Designing a minibinder against an anti-sigma F factor antagonist

The target is the anti-sigma F factor antagonist from Proteinivoraceae, a member of a protein family that helps regulate bacterial sporulation.

Target sequence: MFVNLKYVDKFLIVQVKGELDHHTAEEIKNSVMKELEKEIAINLIIDFSGLKFMDSSGIGMILGRYKEVQKLGGKMAITGLNNTVEKIIKLSGIQKIIGVYKTAEEAIANLKEEK

The starting design is a helical minibinder of 90 residues: QRERRPGETEEERRERLLRRLIEDFEERFEDYEWIIKRQNPGIDEEARFEAAKKKLRKNVRIFAELEGDEELYEKAFEIVIERMRERLEQ

Co-folded model of the target and the binder:
């Protein structure tokens, strides 16, 4: 599992590669929360373009981050889903509460237009 | 995570995984309840519970099939739903 973080404006972008399981979900959670605590950005984009597989821990990681971002008054999106991960996201219902986009650039554009 | 640790029996492995799933599913249920209430502020507690249970059930089915361990996942689900039902009725 590899996690890369960067900032674009007031968006924290988290790029994830490998498989998302219990261990790696905790690593992503800790990395994201450490950066959000710096108060540089309140909006979060998780880029899954390098992700091959996700178990239920991944669902929890996504929902947990959504809850924390909402507490900050920020907005959240996920991007870069392959077919397998997209199916998991759809069956879990996450797309009904968290925006899904193809790229981080698209996500940023859409989230800036939301109220 | 799902793999046996050095020196661990298969039964010890399954107990460890069950505990982890129960903790995970409890957190998921609470997350779903929170989101459902946020999206439906007037929802009564029973309807919120049933909606969260439905969402958790879908998650459990997806991953039980993907991981090939339906019995363990279903056991964890049943334990969590029973616990959450007891909390609702208090």
């Amino acid at each position: 599992m590899f996690v890369n973080l960067k900032y674009v404006d007031k968006f924290l972008i988290v790029q994830v590669k490998g498989e998302l399981d219990h261990h790696t979900a905790e690593e992503i959670k800790n990395s994201v929360m450490k950066e959000l605590e710096k108060e540089i950005a309140i909006n979060l984009i998780i880029d899954f373009s390098g992700l091959k597989f996700m178990d239920s821990s991944g669902i929890g990681m996504i929902l947990g981050r959504y809850k924390e971002v909402q507490k900050l008054g920020g907005k959240m999106a996920i991007t870069g889903l392959n077919n397998t991960v997209e199916k998991i996201i759809k069956l879990s219902g996450i797309q009904k509460i968290i925006g899904v986009y193809k790229t981080a650039e698209e996500a940023i554009a859409n989230l800036k237009e939301e109220k | 995570q799902r793999e046996r640790r050095p020196g661990e029996t298969e039964e010890e492995r399954r107990e460890r995984l069950l505990r982890r799933l129960i903790e995970d599913f409890e957190e998921r249920f609470e997350d779903y309840e929170w989101i459902i209430k946020r999206q439906n502020p007037g929802i009564d507690e029973e309807a919120r519970f049933e909606a969260a249970k439905k969402k958790l059930r879908k998650n459990v089915r997806i991953f039980a099939e993907l991981e090939g361990d339906e019995e363990l996942y279903e056991k964890a689900f049943e334990i969590v739903i029973e616990r959450m039902r007891e909390r609702l009725e208090q």

The site spans the target's loop from Phe53 to Asp55, the helix from Ser56 to Lys71, and a neighbouring patch around Ile88, Leu91 and Ser92. Every structure and outcome here comes from computation, with nothing measured in a lab. Each mutant is built on the best design so far, called the reference, and compared with it. Replaced residues always belong to the binder, and their contact partners to the target.

1. Q: Alanine goes in place of Asp31, which touches Leu63, and glutamine in place of Phe63, which nestles among Met54, Asp55, Ser56, Ile59 and Ile88. Is this beneficial, detrimental or neutral? A: Detrimental, by prediction. No reliable bound arrangement emerges. Losing the aromatic ring is a plausible cause, but the two effects cannot be separated.

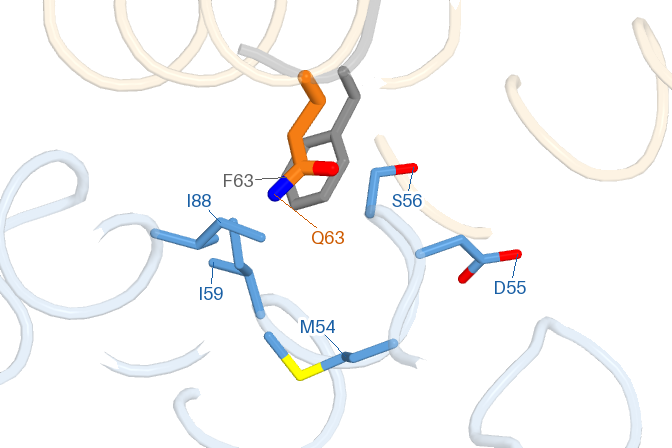
Glutamine in place of Phe63, with the old side chain gray, the new one orange, and target residues Met54, Asp55, Ser56, Ile59 and Ile88 blue. Dashes in these pictures mark polar contacts in a single prediction; a bond that most other predictions lack is treated as absent in the text.

2. Q: Is methionine alone in place of Phe63, in that same pocket, bad news for binding? A: Yes, the prediction is worse, and the binder's placement is uncertain. Methionine is hydrophobic too, so the pocket may need the shape of a broad, rigid ring.

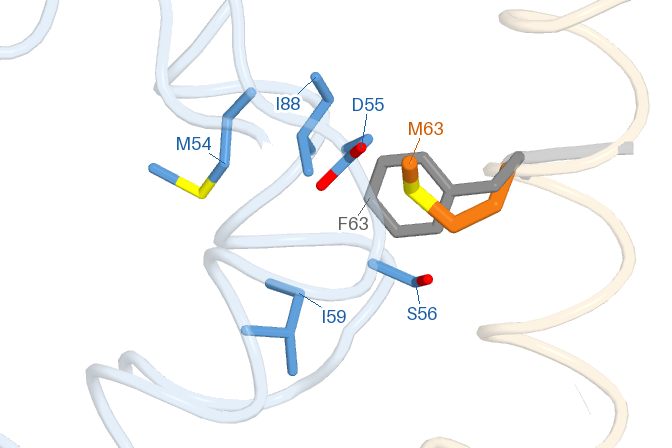
Methionine in place of Phe63, overlaid on the earlier pose, beside target Met54, Asp55, Ser56, Ile59 and Ile88.

3. Q: Phe25 grazes Ser56, Asp31 meets Leu63, and Ile62 rests on Leu91. Should a mutant with leucine, glutamine and histidine in their respective places be avoided? A: Yes, predicted binding drops sharply. No dependable complex remains to inspect, though polar histidine may suit Leu91 poorly.

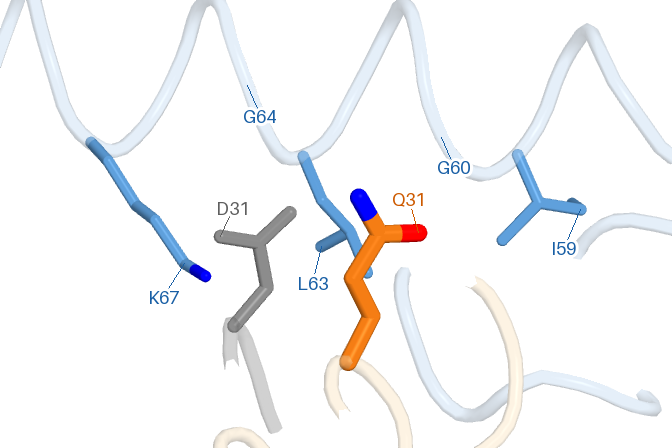
Glutamine in place of Asp31, near target Ile59, Gly60, Leu63, Gly64 and Lys67.

4. Q: Arginine goes in place of Gln1, a loop residue with no lasting contact, and proline in place of Glu67, on the second helix near Asp55. How does this mutant stack up against the reference? A: Ahead in predicted binding, so it becomes the reference. Neither new residue holds on to the target, but the binder's Trp34 gains Leu63, and its Ile35 gains Ser92 and Gly93. Relieving repulsion between two negative charges is a likely contributor.

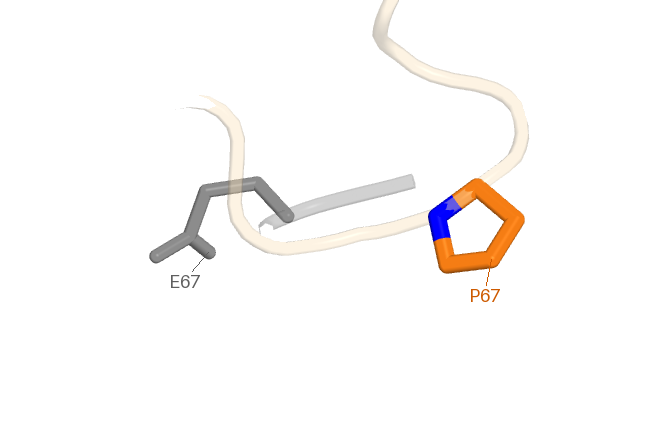
Proline in place of Glu67, with the old binder overlaid on the new pose and no target residue near enough to draw.

5. Q: Tyr32, on the first helix, lies against Ile59 and Ser92. Does asparagine in its place weaken binding? A: Yes, severely in the prediction, which no longer settles on a bound position. A short amide probably cannot cover the surface that the ring covers.

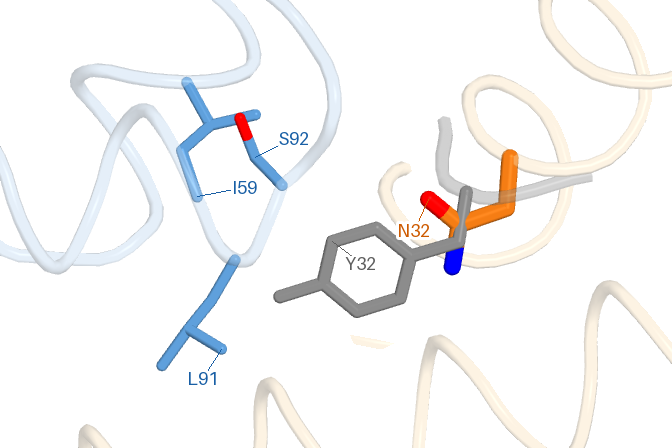
Asparagine in place of Tyr32, beside target Ile59, Leu91 and Ser92.

6. Q: One turn along, Ile35 touches Leu63, Ser92, Gly93 and Ile97. Can you tell whether valine in its place damages the interface? A: Yes, binding is expected to suffer. Valine loses Ser92 while keeping the other partners, suggesting that isoleucine's extra carbon fills useful space.

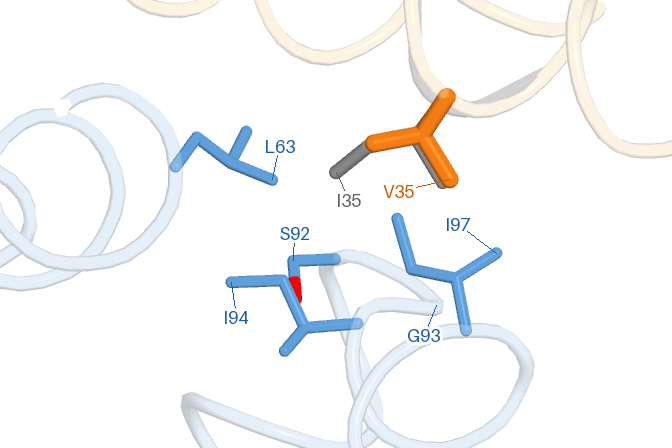
Valine in place of Ile35, among target Leu63, Ser92, Gly93, Ile94 and Ile97.

7. Q: Methionine goes in place of Trp34, which covers Leu63, Tyr66, Lys67 and Ile97, and leucine in place of Phe63, which meets Asp55, Ser56 and Ile88. Beneficial, detrimental or neutral? A: Strongly detrimental, as computed. The complex becomes uncertain, perhaps because both contacting helices lose an aromatic anchor at once.

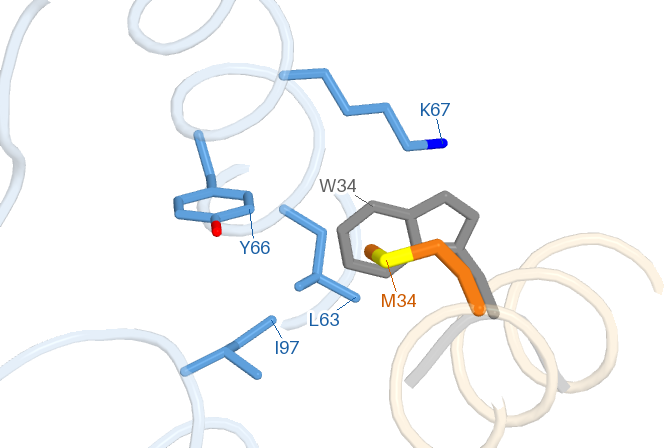
Methionine in place of Trp34, near target Leu63, Tyr66, Lys67 and Ile97.

8. Q: Arg28, on the first helix, leans on Ser56 and hydrogen bonds to its backbone. Is glutamine in its place bad news? A: No, it is very good news for predicted binding, and this mutant becomes the reference. Glutamine keeps the hydrogen bond and settles against Gly60. The binder shifts: its Asp24 meets Ser57, its Tyr32 trades Ser92 for Leu63, and its Asp31 leaves Leu63 for a salt bridge with Lys67. Glycine leaves the target's helix backbone exposed, and a shorter, neutral side chain probably fits that surface better.

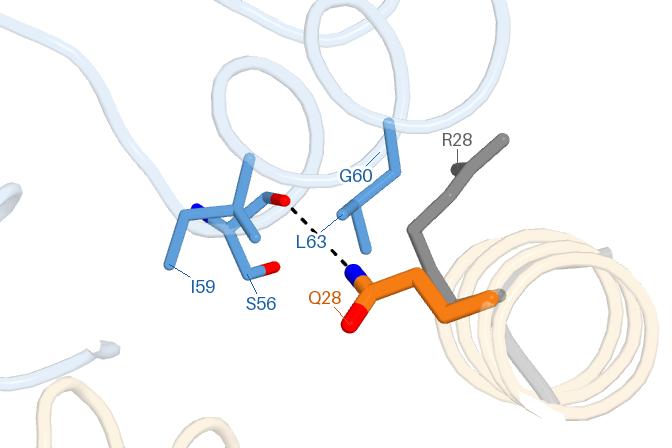
Glutamine in place of Arg28, with the old binder overlaid on the new pose, by target Ser56, Ile59, Gly60 and Leu63.

9. Q: Asp24 hydrogen bonds to Ser56 and the Ser57 backbone, Glu27 pairs with Lys29, and Tyr73 on the third helix brushes Ser56. Should histidine, leucine and arginine in their respective places be avoided? A: Yes, together they cut modelled binding steeply. Histidine keeps only the Ser56 bond, the other two lack steady partners, and the binder shifts, breaking its Gln28 hydrogen bond. The two acids may help hold the first helix in register.

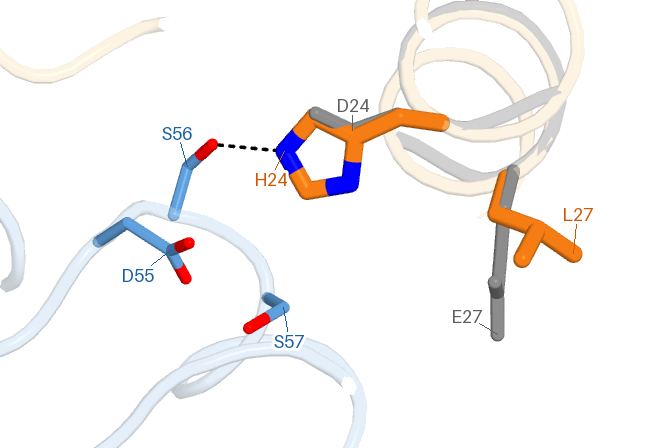
Histidine in place of Asp24 and leucine in place of Glu27, with the old binder overlaid on the new pose, near target Asp55, Ser56 and Ser57.

10. Q: Alanine goes in place of Glu3, a loop residue without a stable partner, and asparagine in place of Arg20, which touches His22. How does this compare with the reference? A: Roughly level in the prediction, so the reference stays. Asparagine still reaches His22, suggesting that this contact does not require arginine. The binder's Arg38 loses Gln70 at no evident cost.

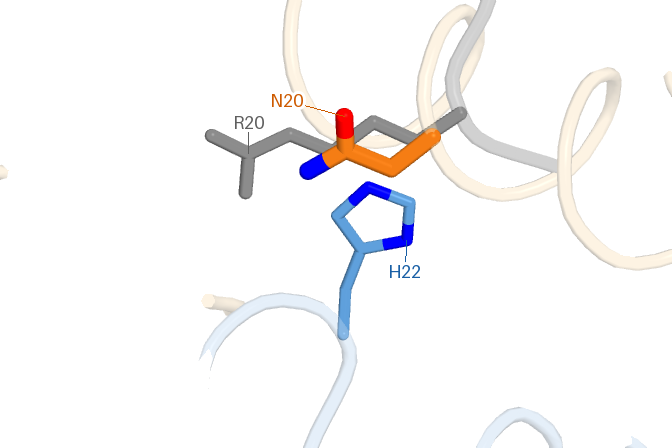
Asparagine in place of Arg20, beside target His22.

11. Q: Arg20 sits against His22, and Asp31 forms the salt bridge to Lys67. Does putting proline and methionine in their respective places weaken binding? A: Yes, by prediction. Proline retains His22, while methionine touches Leu63, Gly64 and Lys67 but offers no charge. The lost salt bridge could be responsible, as could proline straining the first helix.

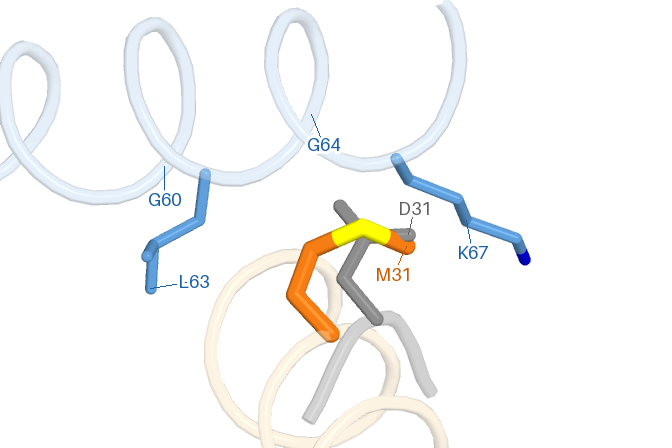
Methionine in place of Asp31, near target Gly60, Leu63, Gly64 and Lys67.

12. Q: Arg20 touches His22, Arg38 touches Gln70, and Lys58 touches Ser92. Would tyrosine, isoleucine and arginine in their respective places damage the interface? A: Yes, computed binding suffers. Tyrosine adds hydrogen bonds to Asp55 and Ser57, and arginine bonds to the Ser92 backbone, while isoleucine loses Gln70. These contacts do not readily explain the decline.

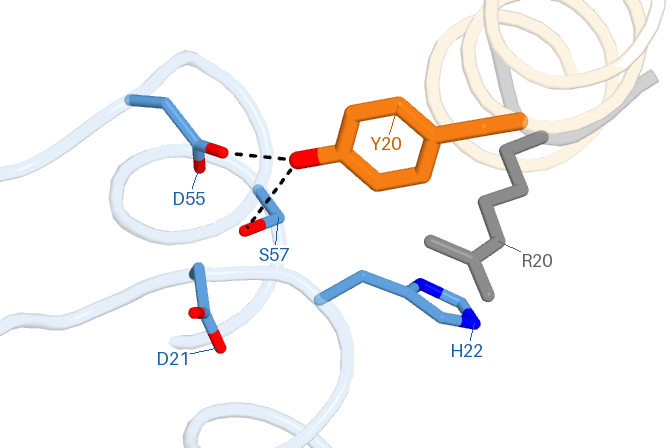
Tyrosine in place of Arg20, among target Asp21, His22, Asp55 and Ser57.

13. Q: Leu66, on the second helix, has no consistent target contact. Is methionine in its place beneficial, detrimental or neutral? A: Neutral, as modelled, and it is not kept. Methionine reaches Phe53, but that contact alone seems to add little.

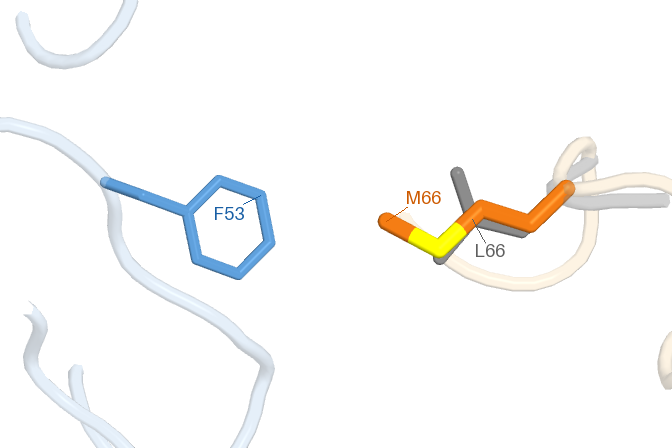
Methionine in place of Leu66, beside target Phe53.

14. Q: Gln28 bonds to the Ser56 backbone and rests on Gly60. Is leucine in its place bad news? A: Yes, very bad news for predicted binding. Leucine contacts Ile59 and Leu63, but its side chain cannot hydrogen bond. Since arginine makes the bond yet also trails glutamine, this position appears to need a donor that is compact or uncharged.

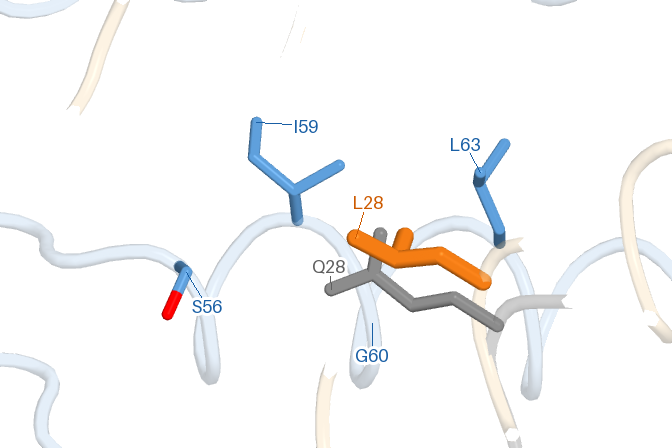
Leucine in place of Gln28, near target Ser56, Ile59, Gly60 and Leu63.

15. Q: Glu27 pairs with Lys29, Gln28 engages Ser56 and Gly60, and Ile62 lies on Leu91 and Ser92. Should glutamine, arginine and valine in their respective places be avoided? A: Yes, expected binding falls a long way. The binder shifts, the salt bridges to Lys29 and Lys67 disappear, and valine only skims Lys87, Ile88 and Leu91. Restoring arginine probably undoes the gain of mutant 8, and the other replacements may add to the loss.

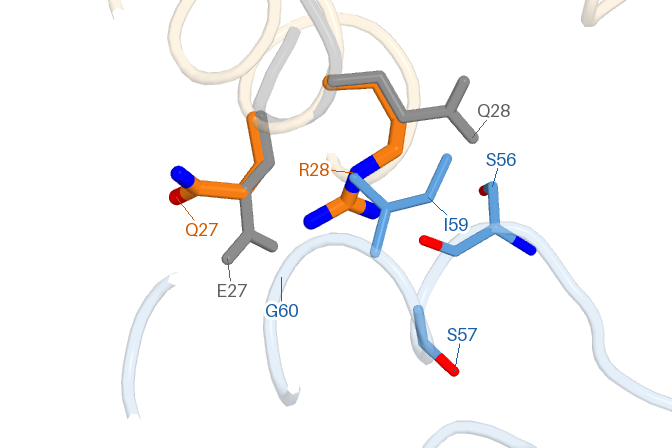
Arginine in place of Gln28 and glutamine in place of Glu27, with the old binder overlaid on the new pose, by target Ser56, Ser57, Ile59 and Gly60.

16. Q: Phe25 lightly contacts Ser56, Lys58 meets Ser92, and Phe63 sits among Asp55, Ser56, Ile59 and Ile88. How does a mutant with isoleucine, phenylalanine and leucine in their respective places stack up? A: Far behind the reference in the prediction, with no trustworthy docking. This fits a need for the ring at position 63, although the other replacements could matter too.

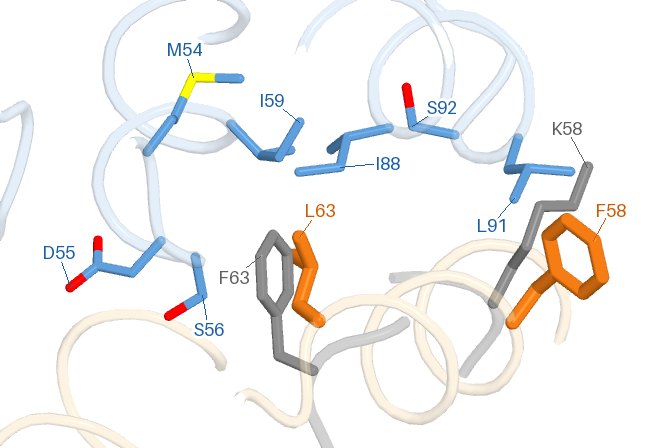
Leucine in place of Phe63 and phenylalanine in place of Lys58, with target residues including Asp55, Ile59, Ile88 and Ser92.

17. Q: Glu50, Leu66 and Pro67, all on the second helix, make no steady contact with the target. Does putting lysine, methionine and phenylalanine in their respective places weaken binding? A: No, predicted binding strengthens, and all three are kept. Phenylalanine lies against Phe53 and Asp55, methionine reaches Ile88, and lysine finds no partner. The binder's Asp31 also gains a hydrogen bond to the Gly64 backbone. Methionine alone is neutral in mutant 13, so the gain probably involves another replacement, plausibly the new ring covering the target's loop.

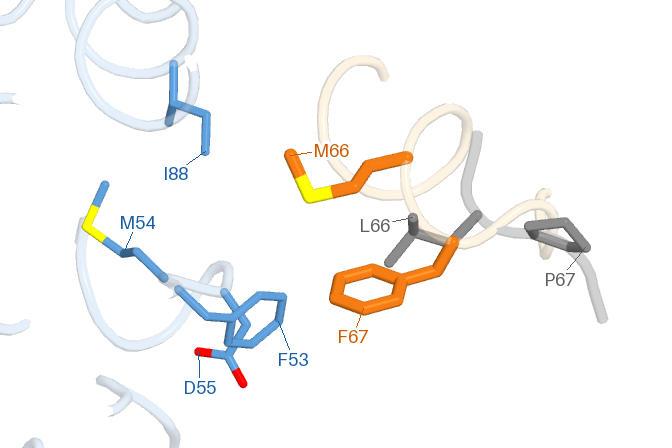
Methionine in place of Leu66 and phenylalanine in place of Pro67, beside target Phe53, Met54, Asp55 and Ile88.

Mutant 17 is the best design overall, with a confidently modelled interface and predicted binding far ahead of the start. It carries Arg1, Gln28, Lys50, Met66 and Phe67.

Final sequence: RRERRPGETEEERRERLLRRLIEDFEEQFEDYEWIIKRQNPGIDEEARFKAAKKKLRKNVRIFAEMFGDEELYEKAFEIVIERMRERLEQ

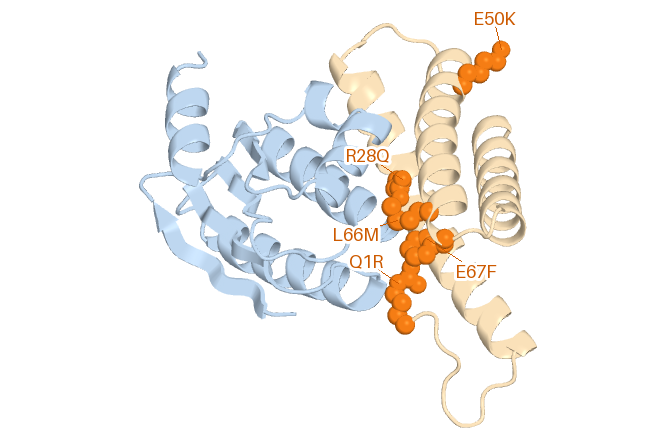
The whole final complex, with the target pale blue, the binder pale orange, and side chains that differ from the start as orange spheres.

So what does this target want? Along the binder's first helix, the predictions favor a run of polar side chains followed by bulky hydrophobic ones. The clearest preference is for Gln28, a neutral donor to the target's Ser56 backbone. Around it, Asp24 bonds to Ser56 and Asp31 pairs with Lys67, although support for these acids, and for Glu27, comes only from combined replacements. Farther along, the binder's Tyr32, Trp34 and Ile35 cover the target helix from Leu63 to Lys71, and single replacements argue for keeping the bulk at positions 32 and 35.

On the second helix, the predictions favor the Phe63 ring between the target's Ile59 and Ile88, with Ile62 against Leu91. Met66 and Phe67 extend this hydrophobic face toward the target's Ile88 and Phe53, though neither is shown to help alone.

The predictions argue against arginine or leucine at binder position 28, smaller side chains at 32 and 35, and losing the ring at 63. More tentatively, they discourage removing the first helix's interface acids or placing a negative charge at 67, beside the target's Asp55.